The binder covered a patch of bacterial UDP-N-acetylglucosamine kinase formed by helices and their neighbouring loops, where exposed hydrophobic side chains lay among charged ones. The binder was a nanobody (VHH) that reached this surface with all three CDR loops.

Target sequence: MSDPVLHLLAGPNGAGKSTFNARVLSPVTHLPFVNADEIAHARWPGTESVHAYDASKVAAGLRAEFLSARSSFVTETVFSHESKVELVQSAVSAGYLVTLHVIAIPVETAVARVRNRVDQGGHSVPEAKIRERYDRLWPLLRSAIEMVDRAQVYDNSSARRPFRTIARFDRGHLLGQADWPTWLPSALCS

Starting nanobody: EVQLVESGGGVVQPGRSLRLSCAASGFPFADRYMHWVRQAPGKGLEWIGNINVYLRINYNPSLKSLVTISRDDSTNTLYLQMNSLRAEDTAIYYCARGPGSSAGNLGKFTSWGKGTLVTVSS

Structure prediction before any mutation:
Amino acid sequence: MSDPVLHLLAGPNGAGKSTFNARVLSPVTHLPFVNADEIAHARWPGTESVHAYDASKVAAGLRAEFLSARSSFVTETVFSHESKVELVQSAVSAGYLVTLHVIAIPVETAVARVRNRVDQGGHSVPEAKIRERYDRLWPLLRSAIEMVDRAQVYDNSSARRPFRTIARFDRGHLLGQADWPTWLPSALCS
Amino acid sequence: EVQLVESGGGVVQPGRSLRLSCAASGFPFADRYMHWVRQAPGKGLEWIGNINVYLRINYNPSLKSLVTISRDDSTNTLYLQMNSLRAEDTAIYYCARGPGSSAGNLGKFTSWGKGTLVTVSS
Repeated sequence: MSDPVLHLLAGPNGAGKSTFNARVLSPVTHLPFVNADEIAHARWPGTESVHAYDASKVAAGLRAEFLSARSSFVTETVFSHESKVELVQSAVSAGYLVTLHVIAIPVETAVARVRNRVDQGGHSVPEAKIRERYDRLWPLLRSAIEMVDRAQVYDNSSARRPFRTIARFDRGHLLGQADWPTWLPSALCS
Repeated sequence: EVQLVESGGGVVQPGRSLRLSCAASGFPFADRYMHWVRQAPGKGLEWIGNINVYLRINYNPSLKSLVTISRDDSTNTLYLQMNSLRAEDTAIYYCARGPGSSAGNLGKFTSWGKGTLVTVSS
């Protein structure tokens, strides 16, 4: 039997993680997508914000079931909490081939996109929380890059060049030269 | 402790309808993928369909016109409605919990009921 595969999509609020799955991953992997926002929307339409923690708990339980069954899947997270490093550790320990997709945007882009998302019925996140998570996620992602089989970093700040590859890693080692934007925090770039 | 208990099986005449139930306990029922699977005498397991955490229902394409899956989260009960039953629908029908959504994942299902026998016979 081939090893189970985990595609982990990470990045700030508003980065385009669900769009990346729909446009880049799903057409080639056909894997189930564990997504707390979709759970909230399906289970609690109209009250998604009130049930954000409930949806997050459902997603966590489902990820644990996939991991215990060694079933391949895609999931996403802002990656601003150390429990997500633990998720990566659990997948690696269970023998998963883990690919981390980091989708980067400037913090002001994240704030602006979340505001637009709310206007279109999406999840509401206070601006202060967006900025707090933004500051926390980059060092956690740098740690995760050291742990996973492959990582790829994308710049999604421009509609003209969506999901532009800026760095690739193989088991923590940068392949070739990275094209780090000036706005990307140094915690990720070293 | 996870428990899945099927009921509603029995002997039924061809052309009739039958509704099977699966009472679930010991886990957060609404938060998991739930499946129906059957095994005809002398045959392998055949995945019928599931309902996922997004409330979407997926069916085995060969059975889609014959069955309807539904779920009542207030009673933790999964249902299988079968219509216009034929002799080839004779099987043990199982309720199962597990990840994924297709026949290729049957070995990855984490919990199974003991099954309920449906016999379609004149």

All structures and shifts in binding described here were computed predictions, and none was measured. Residues are numbered sequentially along each chain, not by an antibody scheme.

The helical part of the target site included E38, I39, R43, V58, L62, E65, F66 and A69, while loops supplied H30 to F33, R70 and S71. Each design was made from the current lead and compared with it, beginning with the starting nanobody.

## Design 1: Y54N+G100R

Y54 in CDR2 hydrogen-bonded to the backbone of target F33 and N35 and lay against E38 and I39, while G100 in CDR3 grazed target F66. The predicted verdict on Y54N+G100R was a large loss. The variant could not be placed reliably on the target. Arginine may have been too bulky for the glycine's position, but the two changes were not separated.

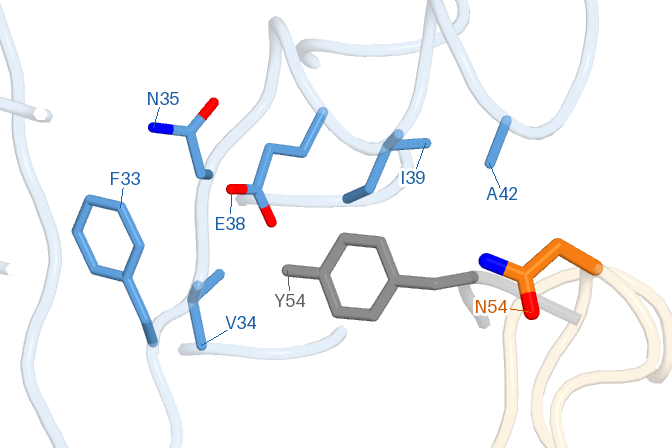
Y54N laid onto the earlier pose near target F33, N35, E38 and I39, with the old side chain gray, the new one orange and target residues blue. Throughout, dashed lines are the polar contacts of just the one model drawn; the text follows the consensus of the predictions, so the two can differ.

## Design 2: D31L

D31 in CDR1 formed a salt bridge with target R43 and rested against V58. The computed binding call for D31L was a large loss. No dependable pose emerged. Leucine is similar in size to aspartate but uncharged, so losing the pairing with target R43 was the likely cost.

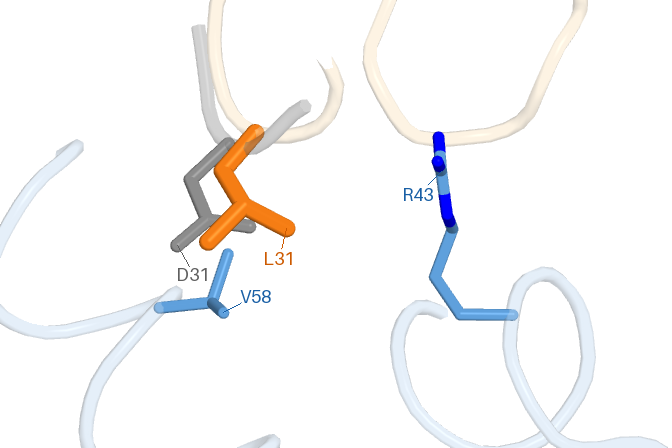
D31L beside target R43 and V58.

## Design 3: P99Y+K108Y

In CDR3, P99 nestled against target F66, A69 and S71, and K108 touched target S71 and hydrogen-bonded to the R70 backbone. With both changed to tyrosine, what followed was a severe impairment of predicted binding. The nanobody's position became uncertain. Two large rings may not have fitted where CDR3 met the end of the target helix.

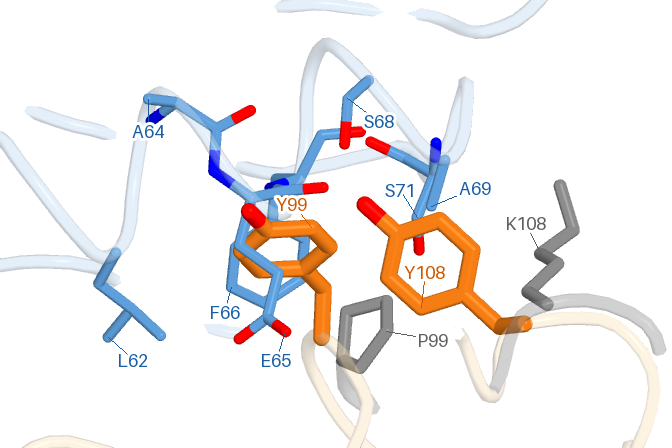
P99Y+K108Y laid onto the earlier pose, near target E65, F66, A69 and S71.

## Design 4: R32I

R32 in CDR1 lay over target G61 and made a salt bridge with E65. The R32I variant was predicted to bind far worse. It had no trustworthy pose, probably because a short, neutral side chain could replace neither the reach nor the charge of arginine.

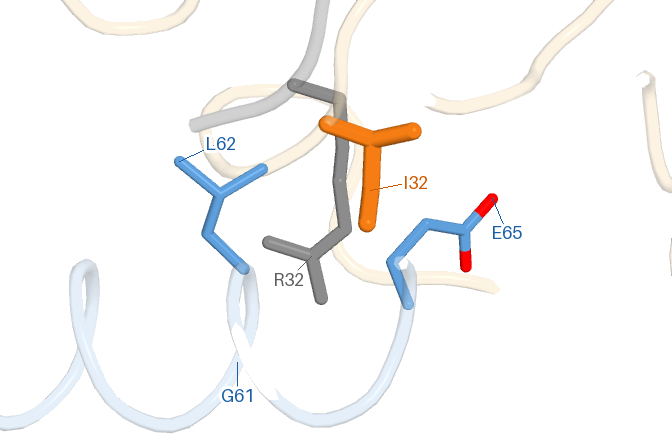
R32I beside target G61, L62 and E65.

## Design 5: G98Q+P99S

G98 in CDR3 brushed target E65, and its neighbour P99 sat against target F66, A69 and S71. Owing to G98Q+P99S, the modelled complex weakened greatly. New contacts could not be assigned with confidence. Glycine permits unusual backbone angles and proline restricts them, so either change could have reshaped the loop.

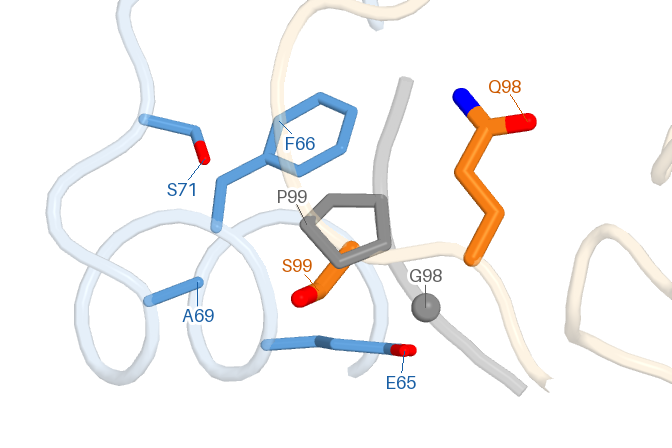
G98Q+P99S near target E65, F66, A69 and S71.

## Design 6: T110Y

T110 in CDR3 hydrogen-bonded to target E65. For T110Y, the computed verdict was a loss. Tyrosine kept that bond and added packing against target E65 and A69. However, binder P99 lost target A69, and binder K108 let go of target R70 and S71. The ring seemed to win its contacts at its neighbours' expense.

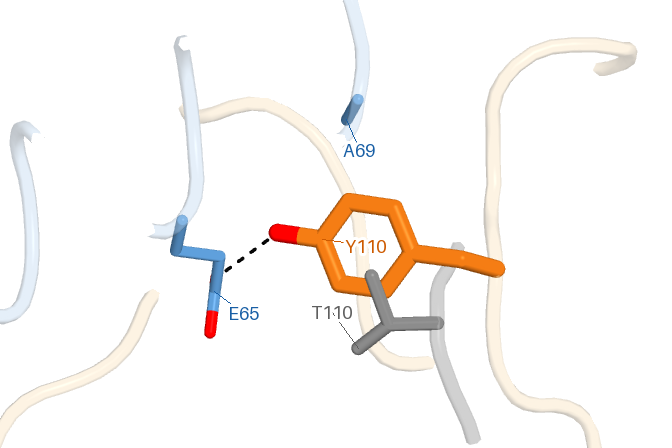
T110Y beside target E65 and A69.

## Design 7: V53P+S101N

V53 in CDR2 packed against target I39 and L62, whereas S101 in CDR3 had no steady partner. The predicted binding call for V53P+S101N was a gain, and this became the current lead.

P53 kept only target L62, N101 lightly touched target P32, and binder K108 picked up target A69. Proline may have stiffened CDR2 in a useful shape, or asparagine may have extended the interface, but neither was tested alone.

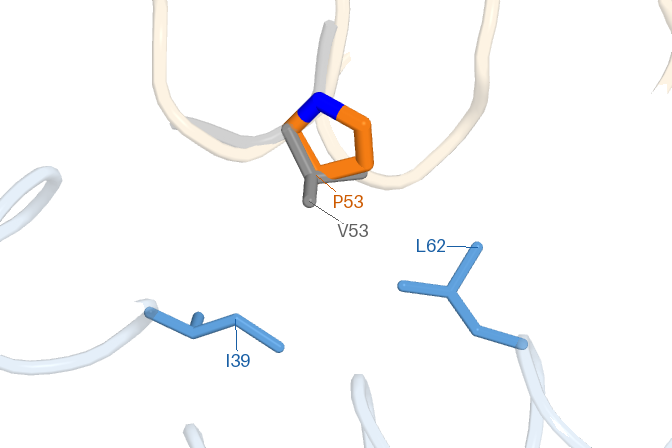
V53P beside target I39 and L62.

## Design 8: N52D+Y54A

In CDR2, N52 made no lasting target contact, while Y54 still bonded to the backbone of target F33 and N35 and leaned on E38 and I39. The binder was changed by N52D+Y54A, and predicted binding was enhanced. Both changes were carried forward.

D52 also lacked a partner, and A54 kept the packing without the hydrogen bonds. Elsewhere, binder Y33 and N101 settled against target P32, and binder N105 hydrogen-bonded to target S71. The tyrosine's bonds were evidently dispensable here, and removing its bulk may have let the other loops sit closer.

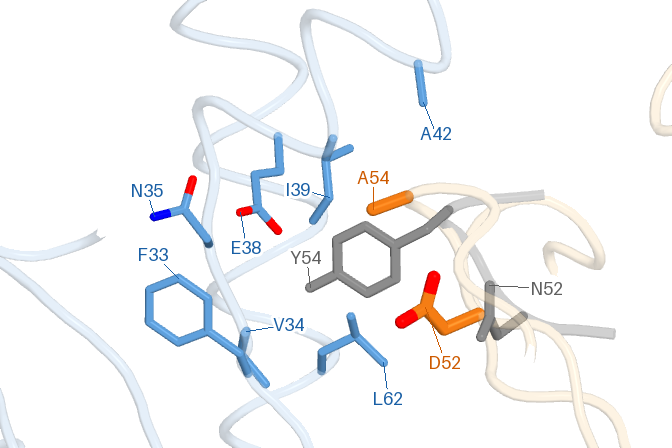
N52D+Y54A near target F33, N35, E38 and I39.

## Design 9: Y33V+K108Y

Y33 in CDR1 covered target P32, L62 and F66. K108 lay along target R70 and S71, bonding to the R70 backbone. For the Y33V+K108Y variant, the interface was expected to bind far worse.

V33 only skimmed target L62, Y108 scarcely met target M1 and A69, and binder N105 lost its bond to target S71. Valine was probably too small to span the hydrophobic patch, and tyrosine did not reproduce the lysine's hold on the loop.

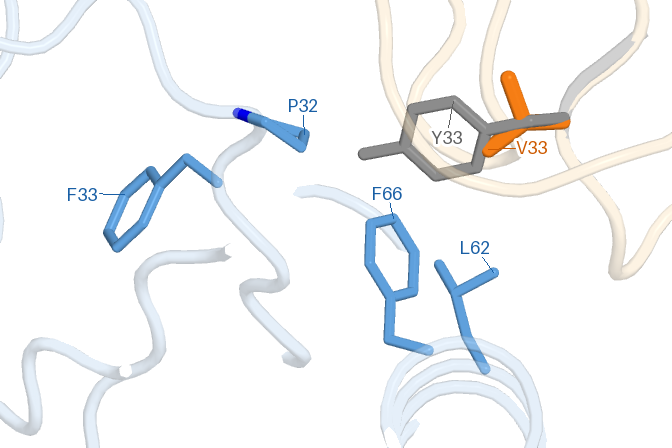
Y33V near target P32, F33, L62 and F66.

## Design 10: F29I

F29 in CDR1 had no steady contact with the target. Owing to F29I, the modelled complex strengthened, and this design became the current lead.

I29 stayed off the target too, but binder A30 gained target R43, binder P53 reached target I39, and the backbone of binder P99 hydrogen-bonded to target S71. Binder A54 lost target I39. The benefit was presumably indirect, perhaps from repacking beneath CDR1.

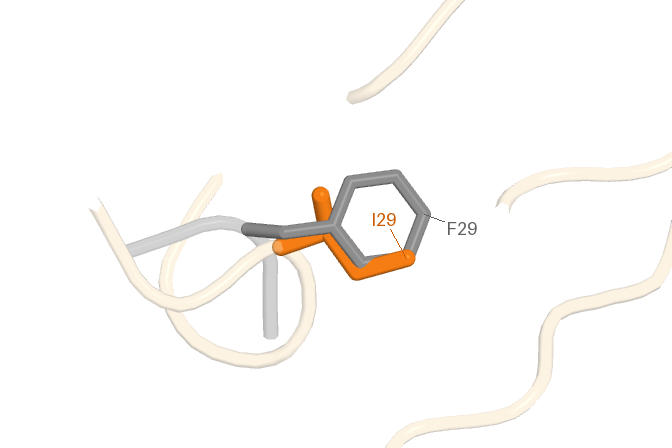
F29I, with no target residue near enough to be drawn.

## Design 11: L55G+G98A

L55 in CDR2 rested on target A42, and G98 in CDR3 just reached target E65. The predicted verdict on L55G+G98A was a large loss. The pose shifted, neither new residue held a steady contact, and binder K108 stopped packing against target R70. Removing the leucine's hydrophobic contact or crowding CDR3 with a methyl group could each have unseated the binder.

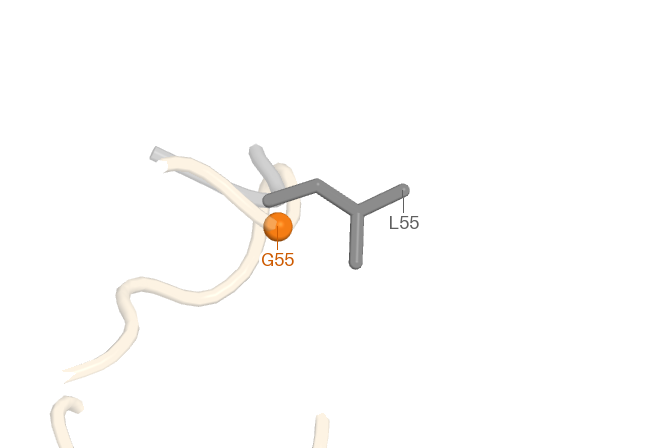
L55G, with the old binder laid onto the new pose and no target residue near enough to be drawn.

## Design 12: D31Y+P53Y

D31 paired with target R43 and touched V58, while P53 lay against target I39 and L62. The computed binding call for D31Y+P53Y was a loss.

Y31 packed against target R43 and V58 without a salt bridge. Y53 contacted target V34, E38, I39 and L62, hydrogen-bonding to E38 and the F33 and N35 backbone. Binder T110 regained its bond to target E65, but binder A54 and L55 lost target E38 and A42, respectively. The added contacts apparently did not repay the missing charge pair and the disturbed CDR2 packing.

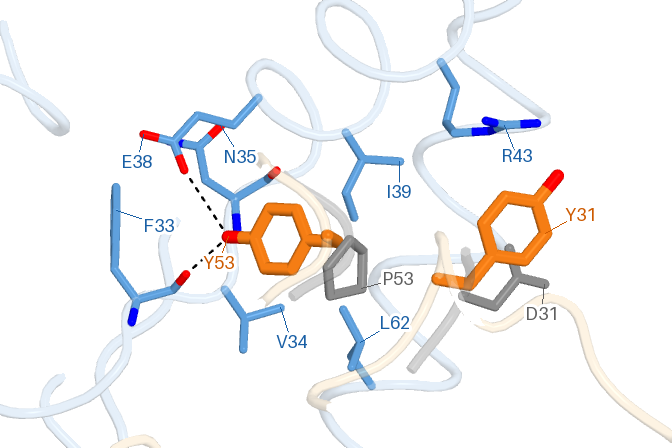
D31Y+P53Y near target F33, N35, E38, I39, R43 and L62.

## Design 13: N101R+T110R

In CDR3, N101 hydrogen-bonded to the backbone of target H30 and packed against P32, while T110 grazed target E65. With both changed to arginine, predicted binding was severely impaired.

R101 only brushed target H30, and R110 found no steady partner. Binder P99 lost its packing against target E65 and its bond to S71, although binder R32 and P53 gained target G61 and V58, respectively. The long side chains may have lifted CDR3 from its seat.

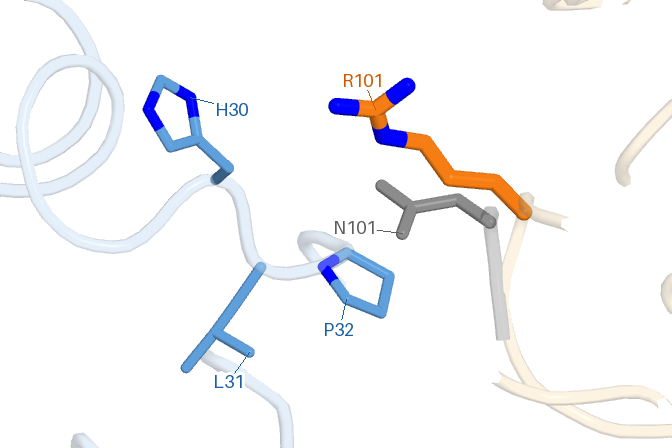
N101R beside target H30, L31 and P32.

## Design 14: D31S+G100N

D31 held target R43 and V58, and G100 made glancing contact with target P32, F66 and S71. The D31S+G100N variant was predicted to bind far worse.

S31 kept only target V58, which binder P53 now also touched, and N100 skimmed target S71. Binder A30 left target R43, and binder P99 and N101 lost their hydrogen bonds to the target. The missing salt bridge was a likely cause, and a side chain at binder position 100 may also have distorted CDR3.

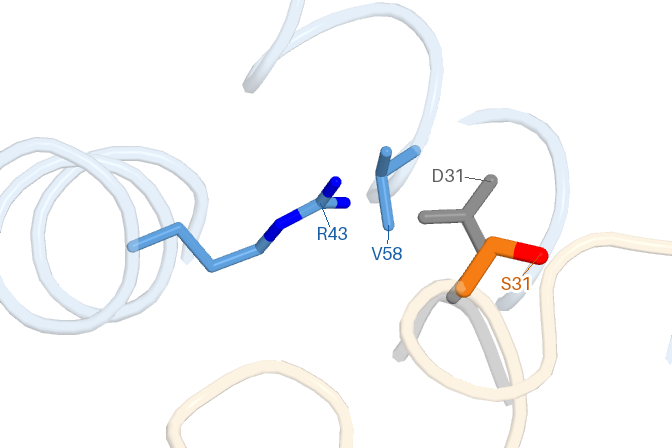
D31S beside target R43 and V58.

## Design 15: P53G+G100L

P53 sat on target I39 and L62, while G100 lay lightly against target P32, F66 and S71. Owing to P53G+G100L, the modelled complex weakened sharply. No reliable pose was found. Glycine may have loosened CDR2 and removed its packing, and leucine may have had too little room in CDR3.

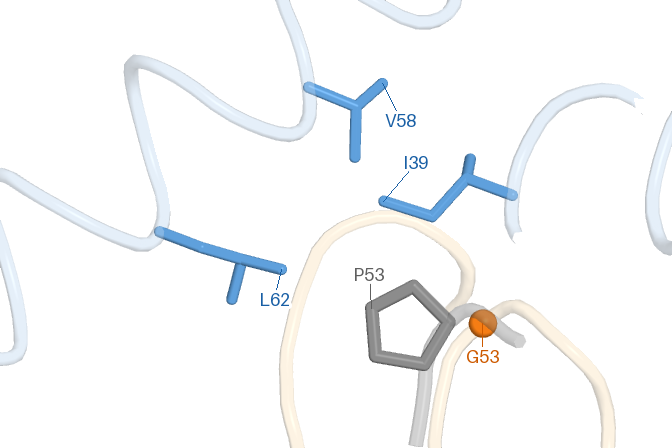
P53G laid onto the earlier pose, near target I39, V58 and L62.

## Design 16: D31Y+R56Y

Both old residues formed salt bridges, D31 in CDR1 with target R43 and R56 in CDR2 with target E38. The computed verdict on D31Y+R56Y was a large loss. The variant could not be positioned with confidence, plausibly because neutral rings removed both charge pairs at once.

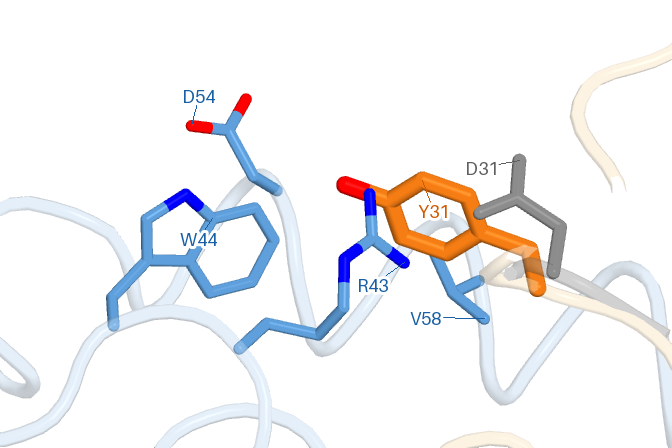
D31Y laid onto the earlier pose, near target R43, W44, D54 and V58.

## What the predictions favored

Design 10 was the best overall, carrying F29I+N52D+V53P+Y54A+S101N. It was predicted to bind far better than the starting nanobody, and its interface was modelled with confidence.

Final sequence: EVQLVESGGGVVQPGRSLRLSCAASGFPIADRYMHWVRQAPGKGLEWIGNIDPALRINYNPSLKSLVTISRDDSTNTLYLQMNSLRAEDTAIYYCARGPGNSAGNLGKFTSWGKGTLVTVSS

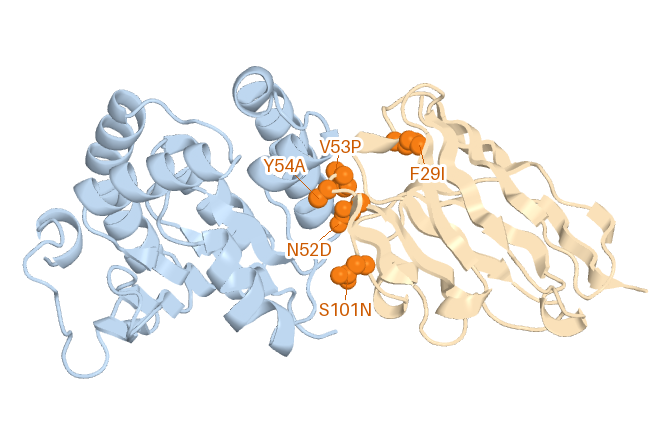
The whole final complex, with the target pale blue, the binder pale orange and side chains that differ from the start as orange spheres.

The predictions favored a binder that matched the charges on the target's helices. The clearest needs, each shown by a single change, were an acid at binder position 31 facing target R43 and an arginine at binder position 32 facing target E65. Binder R56 and R97 also paired with target E38 and E65, though R56 was changed only in a pair and R97 never.

Hydrophobic packing carried much of the rest. The aromatic binder Y33 covered target P32, L62 and F66, while compact P53 and A54, with L55 beside them, fitted around target E38, I39 and A42. In CDR3, P99 lay against the end of the target helix, and polar N101 and K108 bonded to the target's loop backbone. Behind the interface, isoleucine was preferred to phenylalanine at binder position 29.

The predictions disfavored neutralizing the salt bridges or putting a bulky residue at binder position 110. Every design that replaced binder G98, P99, G100 or K108 also fared far worse, although always with a second change present. Extra contacts from a large side chain did not improve predicted binding when neighbouring residues lost their own.